# Supplementary Note: Substitutions in a Nanobody Directed at a MerR Family Regulator

## Target and site

The target was a MerR family transcriptional regulator from Actinomycetota, possibly one domain of a longer protein. MerR proteins are DNA-binding regulators of transcription.

Target sequence: MNADRHTGPAGRDLAAEQAVELTVVARQAGVKIVHVRRYLEFGLFEPHPAAVAETPRFDPSSAARVARAERLRRDLGLNYAGAVLACELLDRISELKARL

The site combined helical residues (Leu40, Glu41, Phe42, Arg65, Val84, Leu85, Glu88, Leu89, Asp91, Arg92) with loop residues (Gly43, Leu44, Glu46, Pro47, Pro49). It therefore offered a greasy patch around Phe42, Val84, Leu85 and Leu89, bordered by acidic Glu41, Glu46 and Glu88, with basic Arg65 nearby.

## Starting binder

The binder was a nanobody of 124 residues, numbered sequentially along the chain rather than by an antibody scheme.

Starting sequence: QVQLQESGGGLVQAGESLRLSCAASGGTFSILVMGWFRQAPGKEREFVASIRLLTGRTYAMDFVKGRFTISRDNSKNTLYLQMNSLKPEDTAVYYCAASPRFFRSSDPSDYDYWGQGTQVTVSS

Folding the sequences together gives this model.
Amino acid sequence: MNADRHTGPAGRDLAAEQAVELTVVARQAGVKIVHVRRYLEFGLFEPHPAAVAETPRFDPSSAARVARAERLRRDLGLNYAGAVLACELLDRISELKARL
Amino acid sequence: QVQLQESGGGLVQAGESLRLSCAASGGTFSILVMGWFRQAPGKEREFVASIRLLTGRTYAMDFVKGRFTISRDNSKNTLYLQMNSLKPEDTAVYYCAASPRFFRSSDPSDYDYWGQGTQVTVSS
């Protein structure tokens, strides 16, 4: 079984077909697009690698990451870099707990 | 203060591999980002890859994805660049860089500390 799946001649997979535009990420996160673009610049989330649309597309789970970063930025008074770092540290903590 | 020293450069044939090392010393606990840049003759310094030291998150330019891997040792005092499937176009002086600031990691102006560089030459 390979997650090869659906990448027939069109070069897509099912995950790529579920990918959304940045404006959708912003709407789902409840975060203004200007902030979402800053989080993208810092690498909080990335374009879906298999998406073939003219504009970059993103996994829908990106909205939850953006919402978390924005809450941290606003509630703790962090700049964008601090909010992204905080999210990455929380991910790292989760990874380490999973190995216990 | 922070001092960076690259090693591991040299002459290799196309298709071969090379591993660059960067030893960091002096005040290194404050460093948040390290990265590799390269500069071919007559060209501007070009971002290759970076790593955020606290999280291990890496970034690399598209032209090297799948071929180059940035990493660090457990002590976090040594940065590596594993370069596989080398091409003549990879010929350049490779520089190690570090920053105490958490910024876009691809801009050379974000990096405060630089090594002297190590020459990598890939012949066909």
């Amino acid at each position: 079984m390979n997650a090869d799946r659906h990448t027939g001649p069109a070069g897509r997979d099912l995950a790529a077909e579920q990918a959304v535009e940045l404006t959708v990420v912003a709407r789902q996160a409840g975060v203004k697009i200007v902030h979402v673009r800053r989080y993208l610049e810092f690498g909080l989330f990335e374009p879906h690698p298999a998406a073939v649309a003219e504009t970059p597309r993103f996994d829908p789970s990106s909205a939850a990451r953006v919402a978390r970063a924005e809450r941290l930025r606003r509630d703790l008074g962090l700049n964008y870099a601090g909010a992204v770092l905080a999210c990455e540290l929380l991910d790292r903590i989760s990874e380490l707990k999973a190995r216990l | 203060q922070v001092q960076l020293q690259e090693s591991g450069g040299g002459l290799v044939q196309a298709g071969e591999s090379l591993r660059l090392s960067c030893a960091a010393s002096g005040g290194t606990f404050s460093i948040l980002v390290m990265g590799w840049f390269r500069q071919a003759p007559g060209k501007e310094r070009e971002f290759v890859a970076s790593i955020r030291l606290l999280t291990g998150r890496t970034y690399a330019m598209d032209f090297v994805k799948g071929r180059f891997t940035i990493s660090r040792d457990n002590s976090k005092n040594t940065l590596y660049l594993q370069m596989n499937s080398l091409k003549p176009e990879d010929t350049a002086v490779y520089y190690c860089a570090a920053s105490p600031r958490f910024f876009r990691s691809s801009d050379p102006s974000d990096y405060d500390y630089w090594g002297q560089g190590t020459q990598v030459t890939v012949s066909s």

In CDR2, Arg52 formed a salt bridge with target Glu88 and a hydrogen bond to the backbone of Phe42. Thr55 hydrogen-bonded to Glu88 and packed on Leu89. Arg57 hydrogen-bonded to the backbone of Gly43, but lay close to the like charge of Arg65. In CDR3, Phe102 packed on Phe42, Ala81, Val84 and Leu85.

All structures and outcomes below were computed, not measured, and experiments might show different effects on binding. Each round was compared with the template, the best design up to that point.

## Round 1: p.Arg104Met

This CDR3 substitution replaced a charged side chain with a flexible, nonpolar one. Arg104 had made only slight contact with target Glu41 and Phe42.

Computed p.Arg104Met vs. the template: negative for binding. The template was kept. The variant could not be placed with confidence, so its contacts were unknown; losing a positive charge near Glu41 may have contributed.

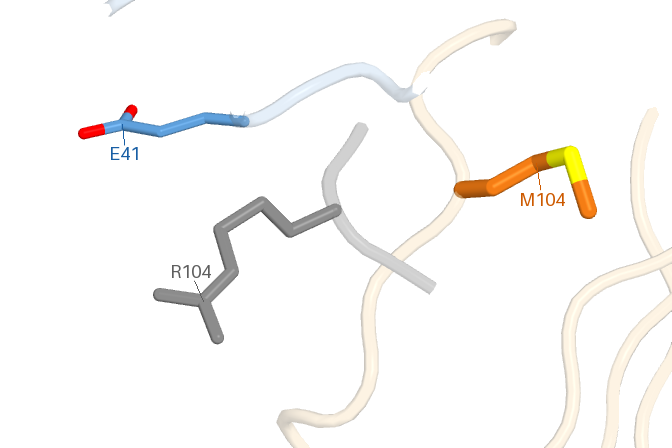
Binder p.Arg104Met laid onto the earlier design's pose, near target Glu41 (old side chain gray, new one orange, target residues blue). In every panel, a dashed line is a polar contact in that particular model; the text goes by what most predictions agree on, which may be fewer bonds.

## Round 2: p.Leu54Val, p.Arg57His, p.Tyr59Gln and p.Phe102Met

Three CDR2 substitutions were joined by one in CDR3. Leu54 had grazed target Leu89 and Tyr59 had grazed Glu46, while Arg57 and Phe102 held the larger contacts described above.

The combined variant's predicted binding to the target greatly underperformed the template, which was retained. No reliable pose emerged. Loss of the aromatic ring at 102 may have weakened the greasy contact, though the four effects could not be separated.

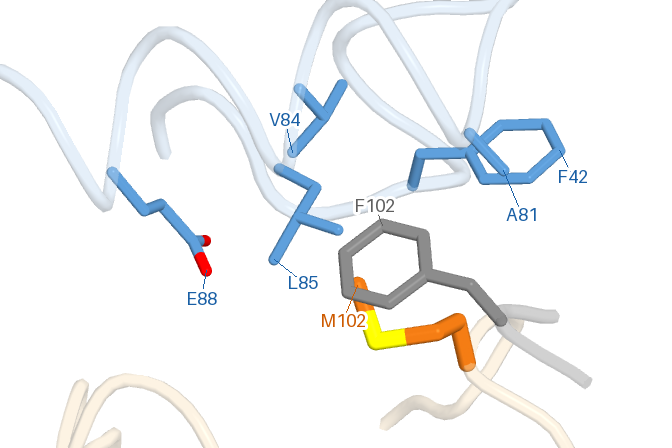
Binder p.Phe102Met beside target Phe42, Ala81, Val84, Leu85 and Glu88.

## Round 3: p.Leu54Gln, p.Arg57Phe, p.Phe102Tyr and p.Phe103Asp

Here CDR2 gained a polar residue at 54 and an aromatic one at 57, while CDR3 gained a hydroxyl at 102 and an acid at 103. Phe103 had only skimmed target Phe42; the other three had the contacts already given.

With these substitutions applied, binding to the target was presumably much reduced, and the template stood. The new contacts could not be modelled reliably. One plausible factor was the negative charge of Asp103 in an acidic neighborhood.

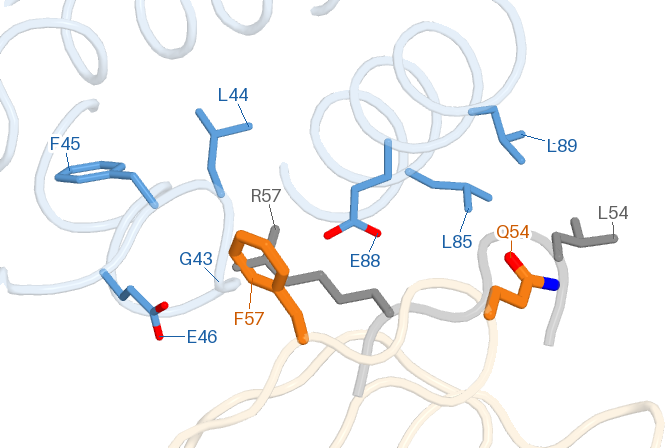
Binder p.Arg57Phe and p.Leu54Gln near target Gly43, Leu44, Phe45, Glu46, Leu85, Glu88 and Leu89.

## Round 4: p.Arg52Asn, p.Thr55Phe, p.Phe102Val and p.Phe103Ile

This round changed both residues bonded to target Glu88, Arg52 and Thr55, together with the two neighboring CDR3 phenylalanines.

For this set, predicted binding deteriorated sharply versus the template, which remained in place. The modelled pose was too uncertain to read. The loss of the charge at 52 and the hydroxyl at 55, both facing Glu88, offered a likely but unisolated reason.

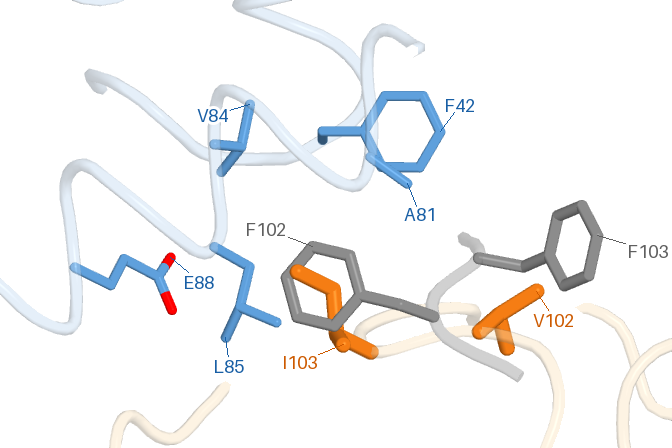
Binder p.Phe102Val and p.Phe103Ile laid onto the earlier pose, near target Phe42, Ala81, Val84, Leu85 and Glu88.

## Round 5: p.Arg52Ala

This single substitution cut the long, charged Arg52 back to a methyl group. Arg52 had bridged to target Glu88 and hydrogen-bonded to the backbone of Phe42.

The predicted verdict for p.Arg52Ala was strongly destabilizing for binding, and Arg52 stayed. No trustworthy pose was obtained. Alanine could supply neither the charge nor the side-chain hydrogen bond, which probably explained the drop.

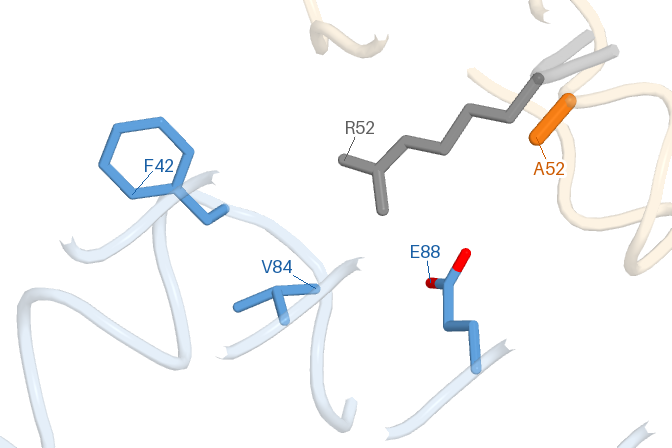
Binder p.Arg52Ala near target Phe42, Val84 and Glu88.

## Round 6: p.Thr55Ala and p.Tyr59Leu

Both CDR2 substitutions removed a hydroxyl. Thr55 had hydrogen-bonded to target Glu88 and packed on Leu89; Tyr59 had lightly touched Glu46.

Against the template, the p.Thr55Ala, p.Tyr59Leu variant was predicted to lose on affinity, and neither substitution was carried forward. Its pose was unclear. Loss of polar groups near two glutamates may have mattered, but the pair could not be divided.

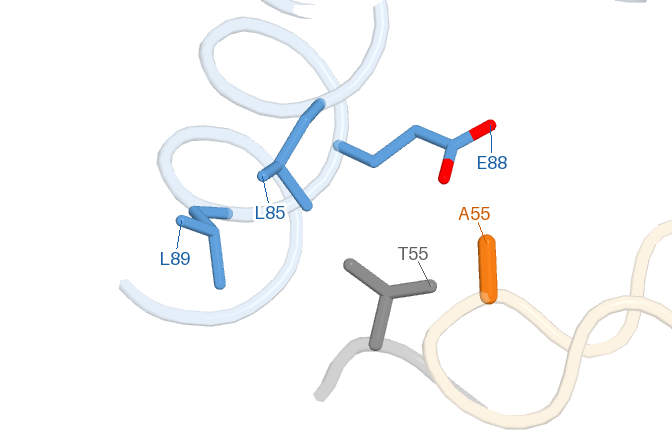
Binder p.Thr55Ala near target Leu85, Glu88 and Leu89.

## Round 7: p.Tyr59Asn

Tyr59 was tested alone, its aromatic ring exchanged for a small polar side chain. Its starting contact with target Glu46 was marginal.

Computed p.Tyr59Asn vs. the template: negative for binding. Tyr59 was retained. Asn59 made no steady contact with the target, although binder Leu54 now packed on Leu85. The shorter side chain probably could not replace tyrosine's reach.

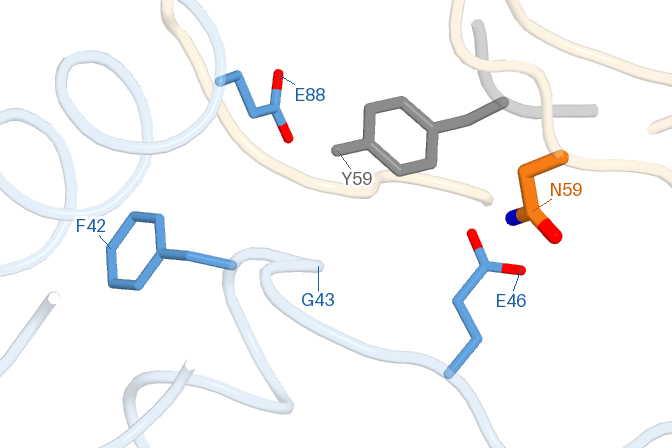
Binder p.Tyr59Asn near target Phe42, Gly43, Glu46 and Glu88.

## Round 8: p.Arg52Ser and p.Tyr59Glu

One substitution removed a positive charge from CDR2 and the other added a negative one. Arg52 had bridged to target Glu88, and Tyr59 lay at the edge of Glu46.

The double variant's predicted binding to the target underperformed the template by a wide margin, so both original residues remained. No dependable pose was available. Making CDR2 more acidic opposite Glu46 and Glu88 was a likely source of repulsion.

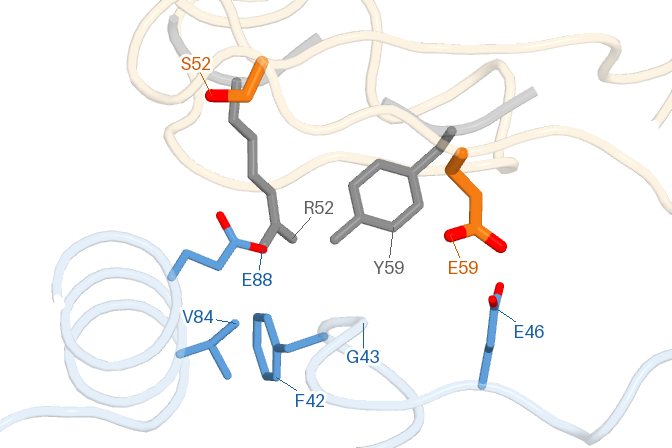
Binder p.Arg52Ser and p.Tyr59Glu near target Phe42, Gly43, Glu46, Val84 and Glu88.

## Round 9: p.Arg52Lys and p.Thr55Ser

Both CDR2 substitutions were conservative: one kept a positive charge, the other a hydroxyl. Arg52 and Thr55 had both bonded to target Glu88.

With p.Arg52Lys and p.Thr55Ser applied, binding to the target was presumably greatly enhanced, and both entered the template. The pose shifted. Lys52 formed a salt bridge with Glu46, hydrogen-bonded to the backbone of Gly43 and packed on Glu88, while Ser55 kept its hydrogen bond to Glu88. Leu54 now packed on Leu89, Arg57 on Arg65 and Tyr59 on Glu46. Arg57 lost its contacts with Gly43 and Glu88, and Phe102 left Ala81. The retained charge and hydroxyl suited the acidic site, but the contacts did not fully explain so large a gain or divide the credit.

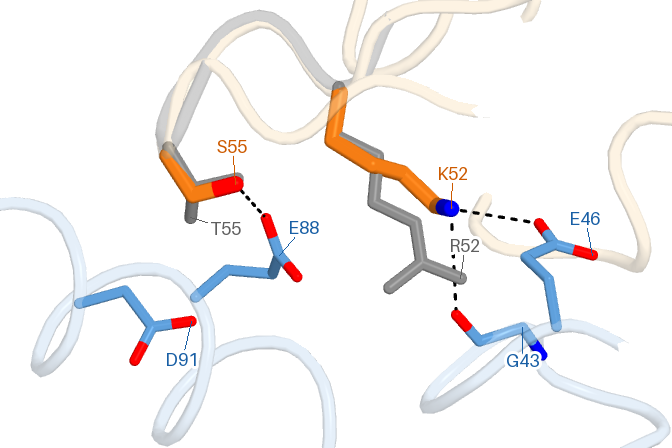
Binder p.Arg52Lys and p.Thr55Ser, with the old binder laid onto the new pose, near target Gly43, Glu46, Glu88 and Asp91.

## Round 10: p.Ser55Ala, p.Thr58Trp, p.Tyr59Phe and p.Phe103Tyr

In the new template, Ser55 hydrogen-bonded to target Glu88, and Tyr59 packed on Glu46, Pro47 and Pro49 while hydrogen-bonding to the backbone of Pro47. Thr58 had no steady contact, and Phe103 only brushed Glu41, Phe42 and Gly43.

For this quadruple variant, predicted binding deteriorated greatly versus the template, which was left unchanged. Its pose was not resolved with confidence. Two hydroxyls that had bonded to the target, at 55 and 59, were gone, a possible cause among four changes.

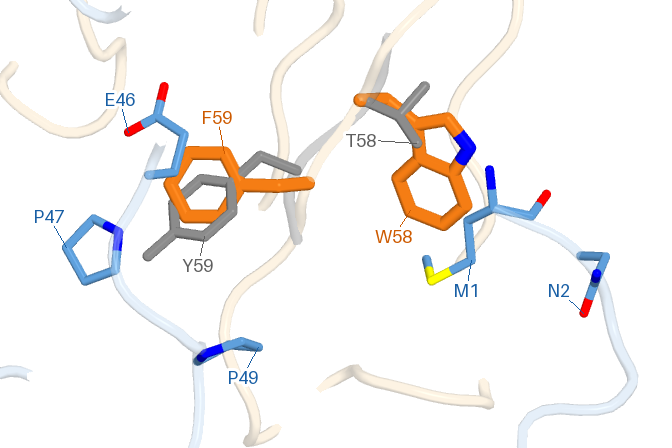
Binder p.Tyr59Phe and p.Thr58Trp laid onto the earlier pose, near target Met1, Asn2, Glu46, Pro47 and Pro49.

## Round 11: p.Phe102His

This CDR3 substitution kept an aromatic ring but made it more polar. Phe102 had packed on target Val84, Leu85 and Glu88.

The predicted verdict for p.Phe102His was neutral for binding, and Phe102 was kept. His102 preserved those three contacts, added packing on Gly43 and hydrogen-bonded to the backbone of Phe42. Leu32 also reached Leu85 and Phe103 packed on Phe42, but Lys52 no longer packed on Glu88. These gains and losses may have offset one another.

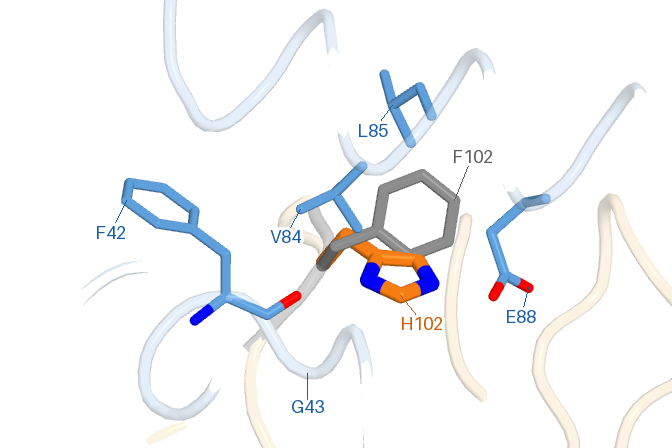
Binder p.Phe102His near target Phe42, Gly43, Val84, Leu85 and Glu88.

## Round 12: p.Lys52His, p.Thr58Val, p.Tyr59Gly and p.Ser105Asp

Lys52 had bridged to target Glu46, Tyr59 had held Glu46 and the two prolines, and Ser105 had hydrogen-bonded to Glu46. Thr58 had no steady contact.

Against the template, this four-substitution variant was predicted to lose heavily on affinity, and none of it was adopted. The model gave no clear pose. Adding Asp105 beside Glu46 while removing the side chain at 59 was unfavorable on charge and size, though neither effect was isolated.

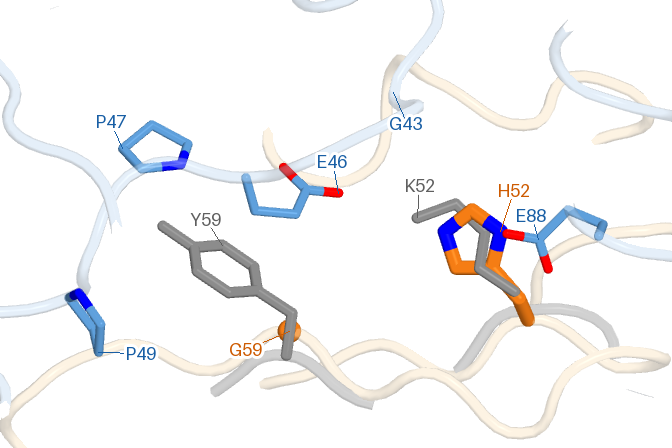
Binder p.Tyr59Gly and p.Lys52His laid onto the earlier pose, near target Gly43, Glu46, Pro47, Pro49 and Glu88.

## Round 13: p.Leu54Ile

This CDR2 substitution exchanged one greasy side chain for another of equal size but different branching. Leu54 had packed on target Leu89.

Computed p.Leu54Ile vs. the template: positive for binding. Ile54 joined the template. It packed on both Glu88 and Leu89, and the backbone of Ser55 gained a hydrogen bond to Glu88. The branched shape may simply have filled this spot better.

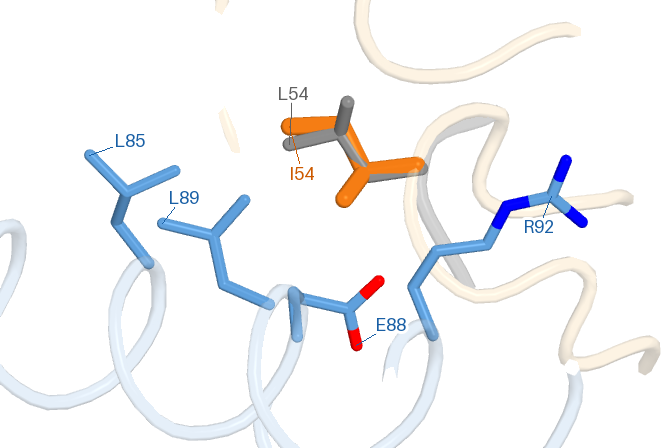
Binder p.Leu54Ile near target Leu85, Glu88, Leu89 and Arg92.

## Round 14: p.Lys52Gln, p.Ser55Ala, p.Thr58Leu and p.Phe103Gly

Lys52 had bridged to target Glu46, and Ser55 had bonded to Glu88 through both side chain and backbone. Thr58 had come only near Asn2, and Phe103 had shared a backbone-to-backbone hydrogen bond with Phe42.

The variant's predicted binding to the target fell far short of the template's, and the template persisted. No contacts could be assigned confidently. Removing the charge at 52 and the hydroxyl at 55 probably weakened the hold on the acidic residues, with the individual shares unknown.

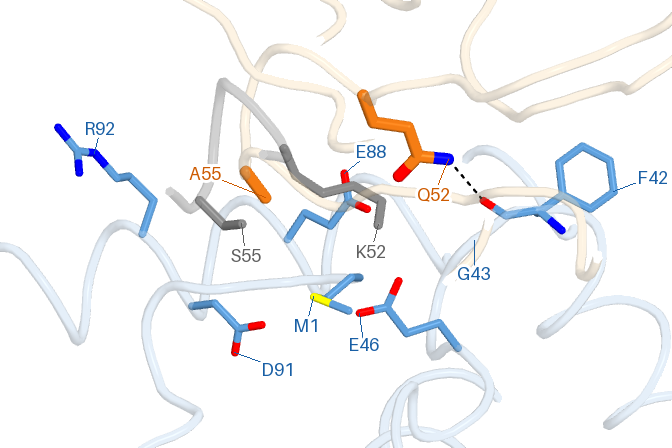
Binder p.Ser55Ala and p.Lys52Gln near target Met1, Phe42, Gly43, Glu46, Glu88, Asp91 and Arg92.

## Round 15: p.Phe103Leu, p.Arg104Met, p.Ser106Thr and p.Asp107Asn

All four substitutions fell in CDR3. Phe103 had its backbone bond to target Phe42; Arg104 had packed on Leu40 and shared a backbone-to-backbone hydrogen bond with Glu41. Ser106 and Asp107 had no steady contact.

With the four applied, binding to the target was presumably enhanced, and all were carried forward. Met104 packed on Glu46, while Leu103 made only light contact. Lys52 added a salt bridge with Glu88, though it lay near Arg65, and Arg57 formed one with Glu46. Packing of Tyr59 on Pro47 and Asp62 on Pro49 was lost, as was the backbone hydrogen bond from Ser105 to Glu46. The new salt bridges may have outweighed these losses, but no single substitution could be credited.

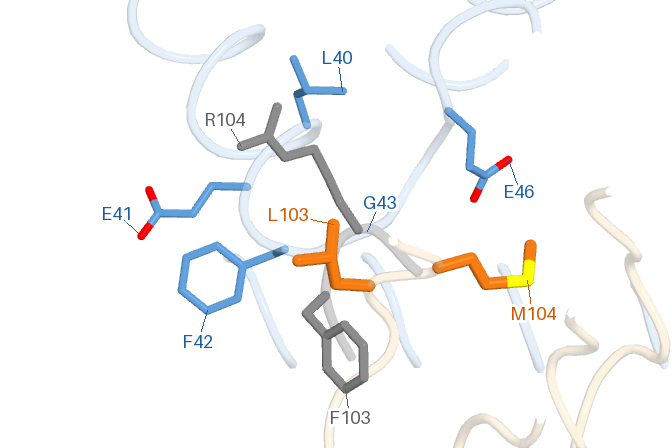
Binder p.Phe103Leu and p.Arg104Met near target Leu40, Glu41, Phe42, Gly43 and Glu46.

## Round 16: p.Lys52Arg

This substitution restored the starting residue at 52 within the changed template. Lys52 had bridged to target Glu46 and Glu88, hydrogen-bonded to the backbone of Gly43 and lain close to Arg65.

For p.Lys52Arg, predicted binding deteriorated severely versus the template, and Lys52 stayed. The variant's pose was uncertain. Since the charge was unchanged, arginine's greater bulk may have fitted poorly, but no contacts were available to confirm this.

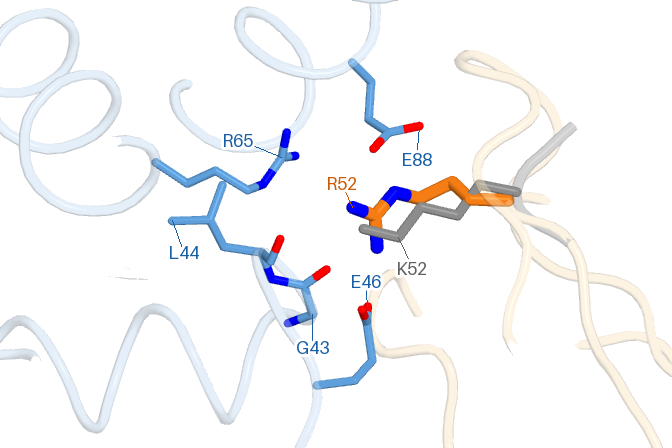
Binder p.Lys52Arg laid onto the earlier pose, near target Gly43, Leu44, Glu46, Arg65 and Glu88.

## Final design

The best design was the template from round 15, predicted to bind far better than the start. It carried p.Arg52Lys, p.Leu54Ile, p.Thr55Ser, p.Phe103Leu, p.Arg104Met, p.Ser106Thr and p.Asp107Asn.

Final sequence: QVQLQESGGGLVQAGESLRLSCAASGGTFSILVMGWFRQAPGKEREFVASIKLISGRTYAMDFVKGRFTISRDNSKNTLYLQMNSLKPEDTAVYYCAASPRFLMSTNPSDYDYWGQGTQVTVSS

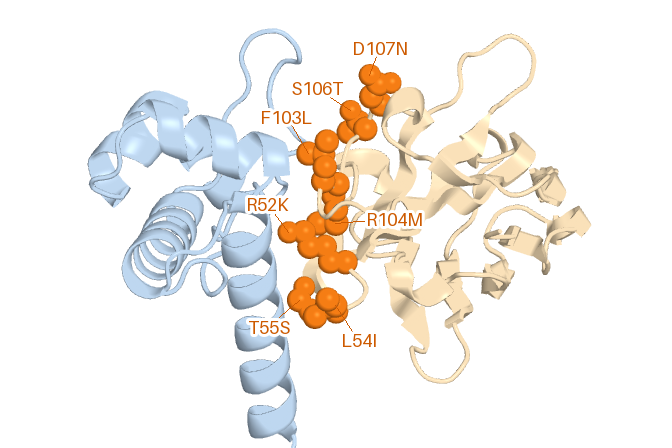
The whole final complex, with the target pale blue, the binder pale orange and the side chains that differ from the start as orange spheres.

## What this target wanted from a binder

The predictions favored a CDR2 that answered the acidic pair Glu46 and Glu88. Position 52 called for a long, positively charged side chain, specifically lysine in the final setting. Alanine failed alone there, as did a return to arginine, while the neutral polar residues and histidine failed only in combinations. Position 55 appeared to need a small hydroxyl-bearing residue; alanine always accompanied a loss, though never alone. Position 54 favored a branched greasy side chain, isoleucine over leucine, against Leu89. Arg57 was worth keeping for its modelled salt bridge with Glu46, although its replacements were tested only in groups.

Tyrosine suited position 59, where it packed on Glu46 and Pro49 and hydrogen-bonded to the backbone of Pro47. Asparagine alone was worse, and every other replacement came in a losing combination. Position 102 wanted an aromatic ring against Val84 and Leu85: phenylalanine and histidine were about equal, and the loss with tyrosine came within a larger set.

Position 104 depended on context. Methionine was worse alone in the starting design, yet belonged to a favorable CDR3 set later. The clearest things to avoid were removing the positive charge at 52 and, more tentatively, adding acidic side chains opposite the target's glutamates.